# Shaping an antibody against a DUF1905 protein

The surface that this antibody covered was a patch of strands and adjoining loops, with exposed aromatic side chains lying among charged ones. It belonged to a DUF1905 domain-containing protein from the Parcubacteria group.

Target sequence: MKHFKVTGTIKVFQMEAAWFYIDVPLIKVPKTERRGWGSVPIMATVGKTTWRTSIFPMKKDYYFIPLKKSVRKKEDMFEGDIITISYSVAQ

Starting antibody Fv: VH: EVKLVESGGGLVQPGGSRKLSCAASGFTFSNYSMAWVRQAPGKGPEWVAFISHSGSLTYYADTVTGRFTISRENAKNTLYLEMSSLRSEDTAMYYCARTLIFDGYVGPMDYWGQGTSVTVSS VL: DVVMTQTPLSLPVSLGDQASISCRSSQSLLNADGDNALHWYLQKPGQSPKLLIYKASDRFSGVPDRFSGSGSGTDFTLKISRVEAEDLGVYFCSQSIQPPVTFGGGTKLEIK

In silico complex, binder last:
């Protein structure tokens, strides 16, 4: 089982329903079958919290992991924080 | 107030070309994904194309792939649909629509324009 | 493509009645976050569609609470608790779980 890790800054994408994310470099996107709109399902861990999510494309060669509110609340994470997420492909 | 106004429709011969425009106002256009949806008379909507907020990701319905091109000019708050090799079955009202994204997941089209009519007839 | 099947095709009602519209998908619309990528629109004559319900059960801004959505996976229902004249028109369900975005065939809500 391949394991991946990214470290980066929590960013906010501004829209009416603004959401939080961390960038994923192309080299750290698992090379596996894409789903739906081009995402890769993953199991992600930050701190003590593990949750199911996906790596989504934002633009060509640029990907992200969204940070849903429940995870941010459990781990006390905010825009601008530097975090490390470990993850593996999920099904 | 979110406002989307389509233009550029009209009568066109089979095999012809058209470029539709959608002028956006009342929101930060560059923060939103957009779509074109068409509706033939007496029928339900048919999604045509999608473009991400930056313009770098596009998706098309199989019925239009290779003939239609979605694009955007964020500096001008304008969405486009270039249509070529038009067929009678492309006759429809064409709507532009704002598409919501929830934590990376594509969601509904929350605001639609009033549409511009394209008629493909000999 | 995900096929969306709506029933009934026509739903004649009296004002004040409850109305119920069914939508079924050819595959699950449940995403990894546990949300359903299923949305409901109303199209009144001469108008473009307007969003009513998204993620199966969330009311869009300005939509009266007499509209409610329910269901999960492949089987969804839109209910109108007390039909008013402004509710008449054609209702469409739609999925966004994968491209192409697809719509149901529509349900026309009309006065008996």
């Amino acid at each position: 089982m391949k394991h991946f890790k990214v470290t980066g800054t929590i960013k906010v994408f501004q829209m009416e329903a603004a959401w939080f994310y961390i960038d994923v470099p192309l080299i750290k996107v698992p090379k596996t079958e894409r789903r739906g709109w081009g995402s890769v399902p993953i199991m992600a861990t930050v701190g003590k919290t593990t949750w199911r999510t996906s790596i989504f494309p934002m633009k060509k060669d640029y990907y992200f992991i969204p940070l849903k509110k429940s995870v941010r609340k459990k781990e006390d994470m905010f825009e601008g924080d530097i975090i490390t997420i470990s993850y593996s492909v999920a099904q | 107030e979110v406002k989307l106004v389509e233009s550029g429709g009209g009568l066109v011969q089979p095999g012809g070309s058209r470029k539709l425009s959608c002028a956006a106002s009342g929101f930060t256009f560059s923060n939103y994904s957009m779509a074109w949806v068409r509706q033939a008379p007496g029928k339900g909507p048919e999604w045509v194309a999608f473009i991400s907020h930056s313009g770098s990701l596009t998706y098309y319905a199989d019925t239009v792939t290779g003939r239609f091109t979605i694009s955007r000019e964020n500096a001008k708050n304008t969405l486009y649909l270039e249509m070529s090799s038009l067929r009678s079955e492309d006759t429809a009202m064409y709507y532009c629509a704002r598409t919501l994204i929830f934590d990376g997941y594509v969601g509904p089209m929350d605001y639609w324009g009033q549409g511009t009519s394209v008629t493909v007839s000999s | 493509d995900v096929v969306m099947t709506q029933t009934p095709l026509s739903l004649p009602v009296s004002l004040g009645d409850q109305a119920s519209i069914s939508c079924r998908s050819s595959q699950s619309l449940l995403n990894a976050d546990g949300d359903n990528a299923l949305h409901w629109y109303l199209q009144k004559p001469g108008q473009s569609p307007k969003l009513l319900i998204y993620k199966a059960s969330d009311r869009f801004s300005g939509v009266p609470d007499r509209f409610s959505g329910s269901g999960s996976g492949t089987d969804f229902t839109l209910k109108i608790s007390r039909v008013e004249a402004e509710d008449l028109g054609v209702y469409f369900c739609s999925q966004s779980i994968q491209p192409p975005v697809t719509f149901g065939g529509g349900t026309k809500l009309e006065i008996k």

Residues are numbered sequentially along each chain, not by an antibody convention. All structures and effects on binding were computed from a model's assessment of the interface, and none was measured. Each step made replacements in the baseline, the best design up to that point.

## The heavy-chain loops and the aromatic strands

Step 1 combined heavy-chain N31D, I101K and G104H. N31 had rested against target Q14 and hydrogen-bonded to its backbone, the backbone of I101 had bonded to target W19, and G104 had grazed target W19, F56 and F64. With these replacements, the complex was predicted to form far less readily.

The model could not place this variant reliably, so its contacts were unknown. Two new charges and a ring in place of glycine may have been too much for a closely fitted surface.

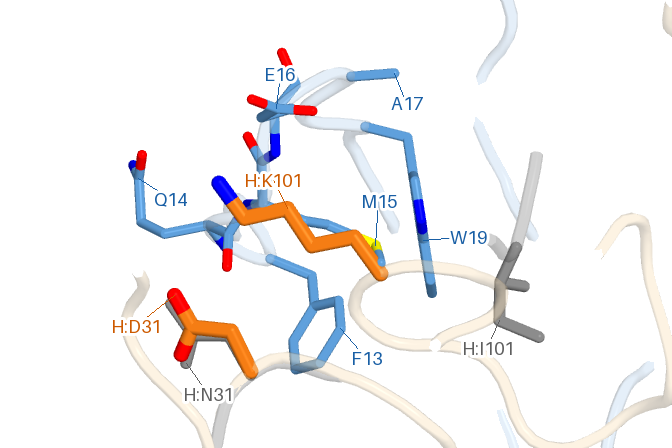
Heavy-chain N31D and I101K, laid onto the earlier pose near target F13, Q14, M15, E16, A17 and W19, with old side chains gray, new ones orange and target residues blue. Only one of the repeated predictions is pictured each time, with dashes for its possible hydrogen bonds; a bond that most other predictions lack is treated as absent in the text.

Step 2 tried heavy-chain Y32F, F50N and G104L. Y32 had touched target M15 and hydrogen-bonded to the backbone of E16, F50 had lain against target W37, and G104 had made only its glancing contacts. In the prediction, this binder fell far short of the baseline.

L104 reached target F56 and F64, but N50 lost hold of target W37, and F32 touched target E16 without a hydrogen bond. Losing a hydroxyl and an aromatic contact probably outweighed any new packing, although the leucine could also have strained its loop.

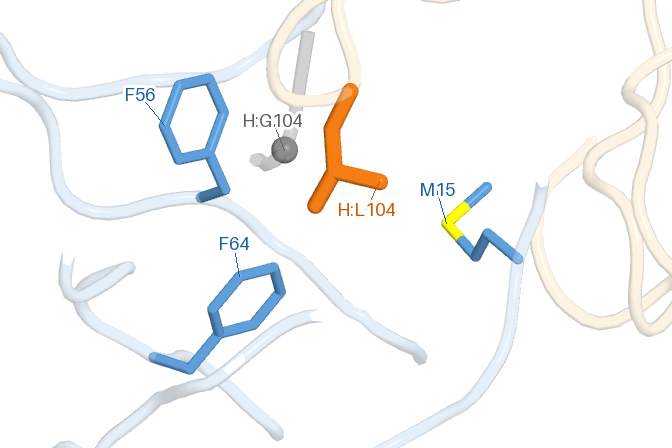
Heavy-chain G104L beside target M15, F56 and F64.

Step 3 made a single replacement, heavy-chain D103E, where the aspartate had leaned on target P66. Modeling suggested that the binder gained affinity, and the variant became the baseline.

E103 lay against target W19. Glutamate keeps the charge of aspartate while adding a methylene group, and that extra reach probably let it meet the tryptophan ring.

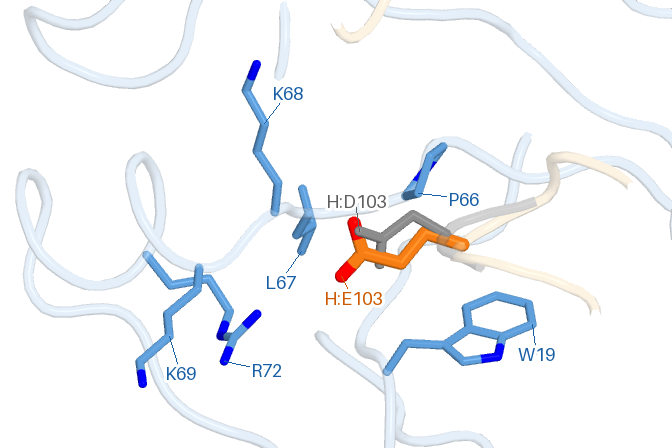
Heavy-chain D103E with target W19, P66, L67, K68, K69 and R72.

## Where both chains met target W37

Step 4 joined heavy-chain Y32I and Y59F with light-chain P99N. Y32 had hydrogen-bonded to the backbone of target E16. Y59 and P99 had both pressed against target W37, with Y59 also bonding to its backbone. According to the structural model, these replacements greatly decreased binding.

No dependable pose emerged. Removing both tyrosine hydroxyls and putting a polar amide beside the tryptophan were plausible costs, but they could not be separated.

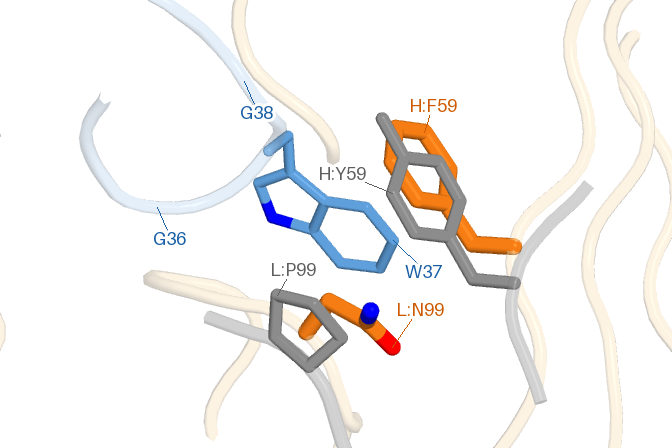
Heavy-chain Y59F and light-chain P99N around target G36, W37 and G38.

Step 5 introduced heavy-chain F50W with light-chain Q98G and P99I. F50 and P99 had flanked target W37, while Q98 had covered target G36. Binding was expected to drop sharply relative to the baseline.

W50 and I99 still met target W37, but G98 only brushed that loop, and heavy-chain Y32 lost its hydrogen bond to target E16. This loss elsewhere suggested that reshaping the pocket had shifted how the antibody sat, even though its lining remained hydrophobic.

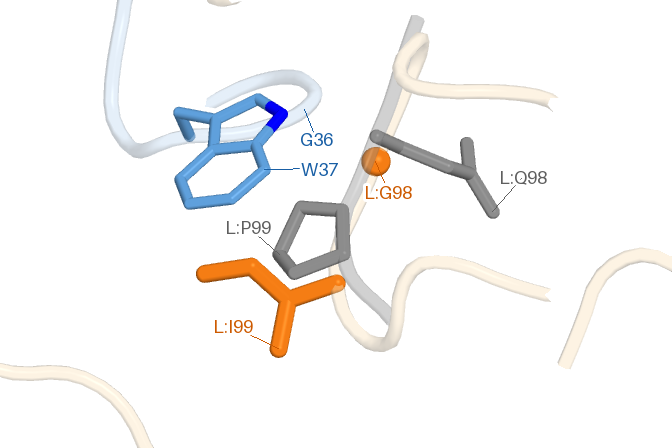
Light-chain P99I and Q98G next to target G36 and W37.

## CDR-H2 and the margins of the interface

Step 6 combined heavy-chain H53N and L57A with light-chain S96N. H53 had contacted target F13, L57 had stretched along target P57, M58 and K59, and the backbone of S96 had hydrogen-bonded to target W37. The resulting complex was predicted to form much less readily.

N96 kept the backbone bond, but N53 scarcely reached target F13 and A57 had no lasting contact. Shortening the two heavy-chain side chains probably gave up useful buried surface.

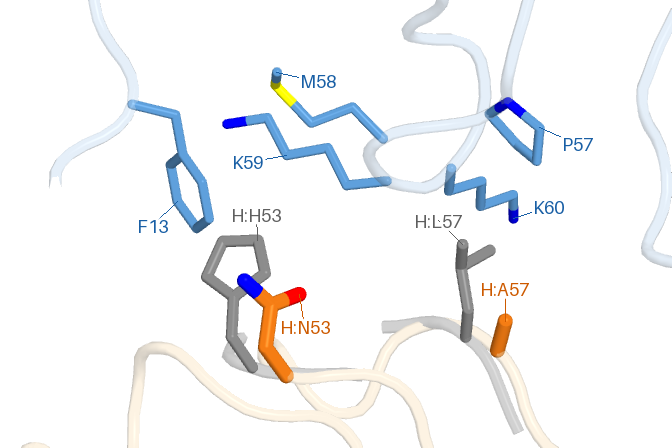
Heavy-chain L57A and H53N with target F13, P57, M58, K59 and K60.

Step 7 brought together heavy-chain S33A and L57I and light-chain N31Q. Of the old residues, only L57 had steadily touched the target, at P57, M58 and K59. This binder was predicted to outbind the baseline, and all three replacements were carried forward.

I57 contacted target P57 and K59, while A33 and Q31 made no persistent contact. These contacts did not explain the gain.

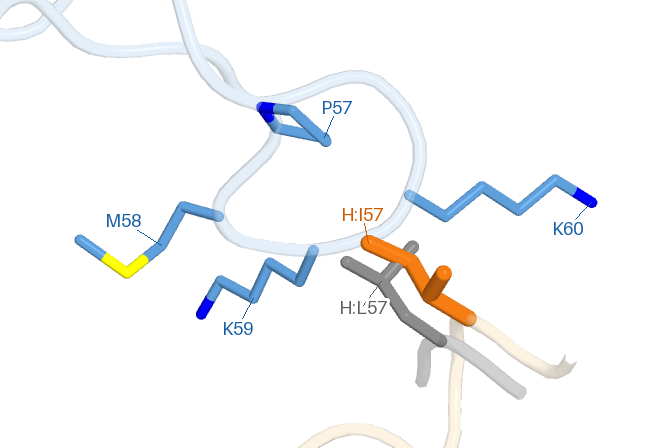
Heavy-chain L57I alongside target P57, M58, K59 and K60.

## CDR-H3 and the surrounding loops

Step 8 tested heavy-chain L100I alone, at a position with no stable target contact. Modeling suggested that the binder retained about the same affinity, so the baseline kept its leucine.

I100 likewise found no steady partner. Moving a branch point in a side chain that was not engaging the target apparently mattered little.

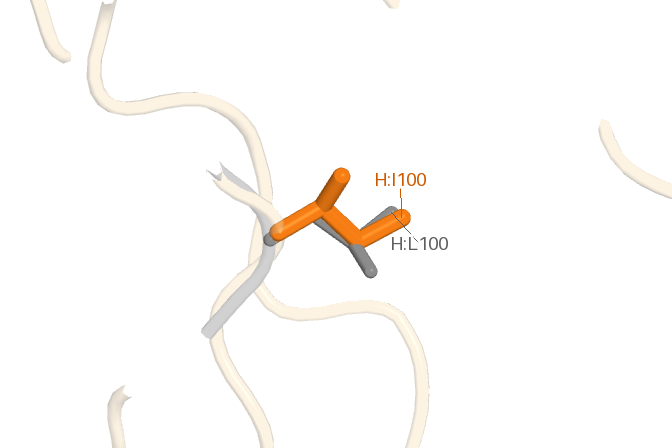
Heavy-chain L100I, with no target residue near enough to be drawn.

Step 9 combined heavy-chain E103F with light-chain A32D and I97L. In this baseline, E103 had touched target W19 and P66, A32 had touched target R52, and I97 had skimmed target G36 and W37. According to the structural model, binding was essentially unaffected, and the replacements were not kept.

D32 formed salt bridges with target R35 and R52, and the backbone of L97 bonded to target W37. F103 kept target W19 but lost P66. Gains and losses may have cancelled, or the salt bridges may have added little, since charges must shed water to pair.

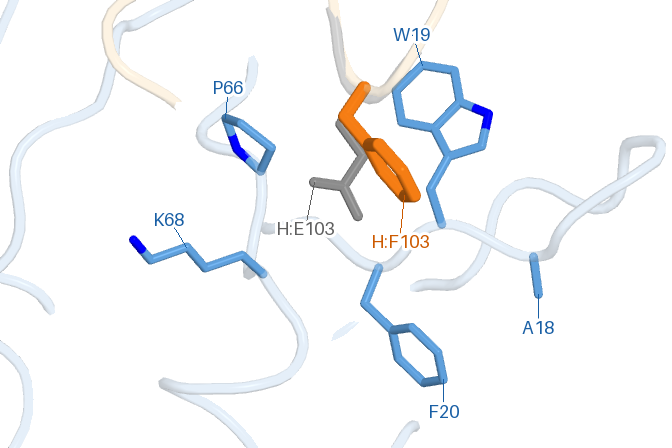
Heavy-chain E103F among target A18, W19, F20, P66 and K68.

Step 10 made heavy-chain R98W and Y105H together with light-chain S96E. R98, salt-bridged to target E16 in the starting design, had only grazed it in this baseline. Y105 had rested on target F56, and S96 had made its backbone bond to target W37. For this variant, binding was expected to fall far below the baseline.

The model settled on no trustworthy arrangement. Possible causes included the loss of a positive charge near target E16, a smaller ring against target F56 and a new charge beside target W37.

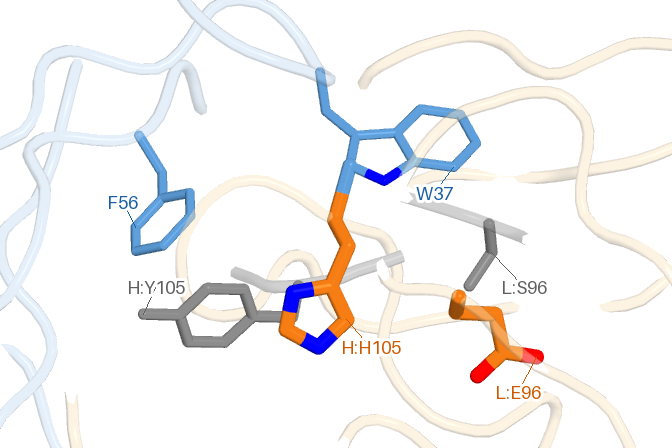
Heavy-chain Y105H and light-chain S96E with target W37 and F56.

Step 11 applied heavy-chain I57L, restoring the original residue where isoleucine had touched target P57 and K59. The complex was predicted to form about as readily, and I57 stayed in the baseline.

Leucine touched the same target residues. Either isomer therefore seemed adequate, which suggested that the gain in step 7 owed more to heavy-chain S33A, light-chain N31Q or both.

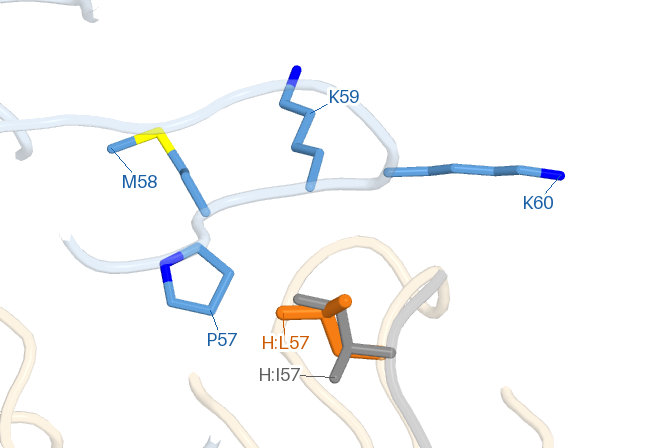
Heavy-chain I57L beside target P57, M58, K59 and K60.

Step 12 tried heavy-chain N31V and G104P with light-chain A32M. N31 had hydrogen-bonded to the backbone of target Q14, G104 had lightly touched target W19, F56 and F64, and A32 had met target R52. The modeled binder underperformed the baseline by a wide margin.

Its placement was too uncertain to reveal contacts. Valine cannot make a side-chain hydrogen bond, and proline forbids many backbone shapes open to glycine, so either could have contributed. Every variant that replaced G104 had fared much worse, though always with other changes present.

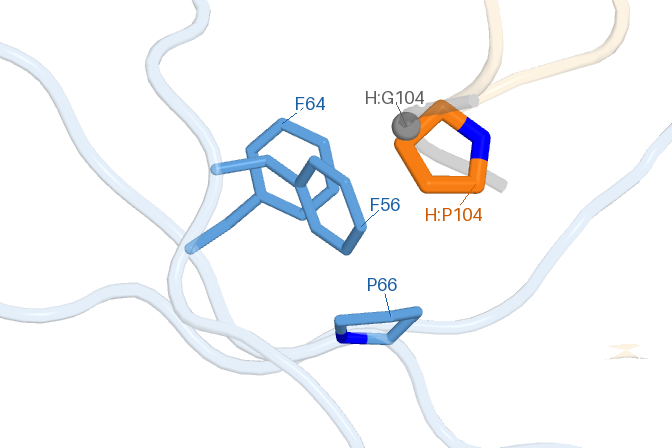
Heavy-chain G104P near target F56, F64 and P66.

## Around the target's lysines

Step 13 combined heavy-chain S54D and L100I with light-chain D33N. S54 had just reached target K59, and the other two had lacked steady contacts. Modeling suggested a gain in affinity, and all three replacements entered the baseline.

D54 now sat against target K59, while I100 and N33 still had no regular partner. An acid beside a lysine was the likeliest explanation, especially as L100I alone had been neutral, but a contribution from the other replacements could not be excluded.

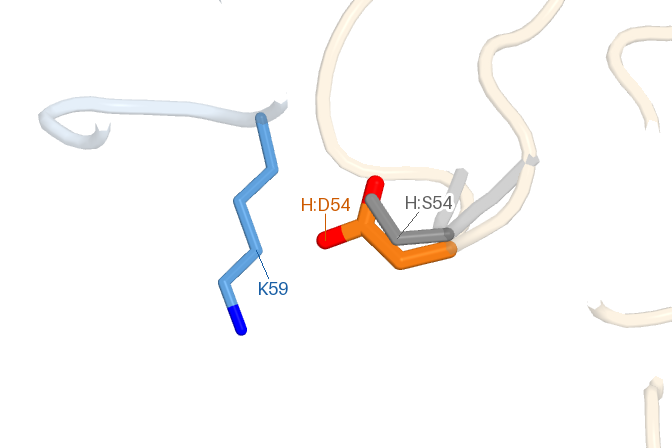
Heavy-chain S54D facing target K59.

Step 14 made heavy-chain D54E alone, lengthening the side chain that had lain against target K59. According to the structural model, this increased binding, and the replacement was kept.

E54 stayed against target K59, and elsewhere heavy-chain E103 gained contact with target K68. The longer acid may have let the antibody settle more favorably, although neither contact was modeled as a salt bridge.

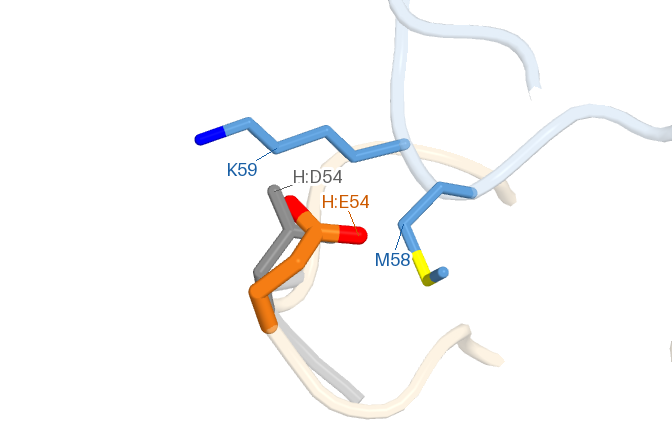
Heavy-chain D54E with target M58 and K59.

Step 15 combined heavy-chain E54Q, E103W and V106W. E54 had contacted target K59, E103 had touched target W19, P66 and K68, and V106 had abutted target W37. With these replacements, binding was expected to decrease steeply relative to the baseline.

No reliable pose was available to show why. The variant removed two acids near target lysines and added two bulky rings, so weaker attraction and crowding were both plausible.

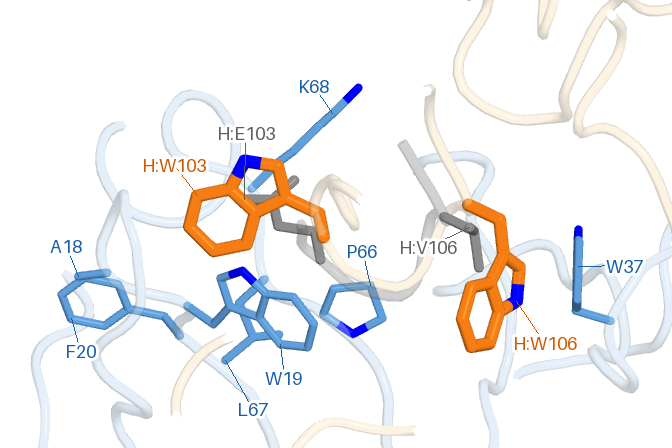
Heavy-chain E103W and V106W with target A18, W19, F20, W37, P66, L67 and K68.

## The interface as a whole

The best design was the one from step 14, predicted to bind far better than the starting antibody. It carried heavy-chain S33A, S54E, L57I, L100I and D103E, with light-chain N31Q and D33N.

Final antibody Fv: VH: EVKLVESGGGLVQPGGSRKLSCAASGFTFSNYAMAWVRQAPGKGPEWVAFISHEGSITYYADTVTGRFTISRENAKNTLYLEMSSLRSEDTAMYYCARTIIFEGYVGPMDYWGQGTSVTVSS VL: DVVMTQTPLSLPVSLGDQASISCRSSQSLLQANGDNALHWYLQKPGQSPKLLIYKASDRFSGVPDRFSGSGSGTDFTLKISRVEAEDLGVYFCSQSIQPPVTFGGGTKLEIK

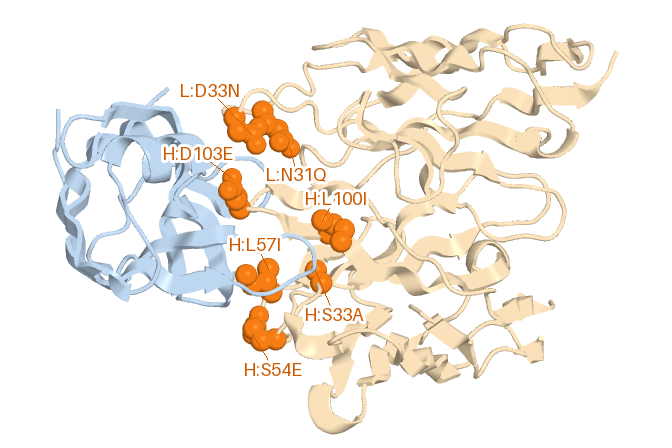
The whole final complex, with the target pale blue, the binder pale orange and side chains that differ from the start shown as orange spheres.

The predictions favored an intact pocket around target W37. Heavy-chain W47, F50, Y59 and V106 and light-chain P99 and V101 lined it with aromatic and compact nonpolar side chains, while heavy-chain Y59 and the backbone of light-chain S96 supplied hydrogen bonds.

Beyond the pocket, the favored heavy chain met rings with rings: H53 on target F13, F102 on target W19 and Y105 on target F56. Its Y32 and I100 covered target M15 in the final model, and its polar N31 bonded to the backbone of target Q14. At heavy-chain position 57, either leucine or isoleucine suited target P57 and K59.

The clearest predicted gains came from glutamate at heavy-chain positions 54 and 103, near target K59 and K68 respectively. At each, it beat aspartate in a single replacement, suggesting that reach mattered even with the charge unchanged.

The predictions disfavored variants that remodeled the pocket lining, removed hydrogen bonds to the target backbone, shortened heavy-chain H53 and L57, or replaced heavy-chain G104. Because those changes were tested only in groups, they marked directions to avoid without establishing the cost of any one replacement.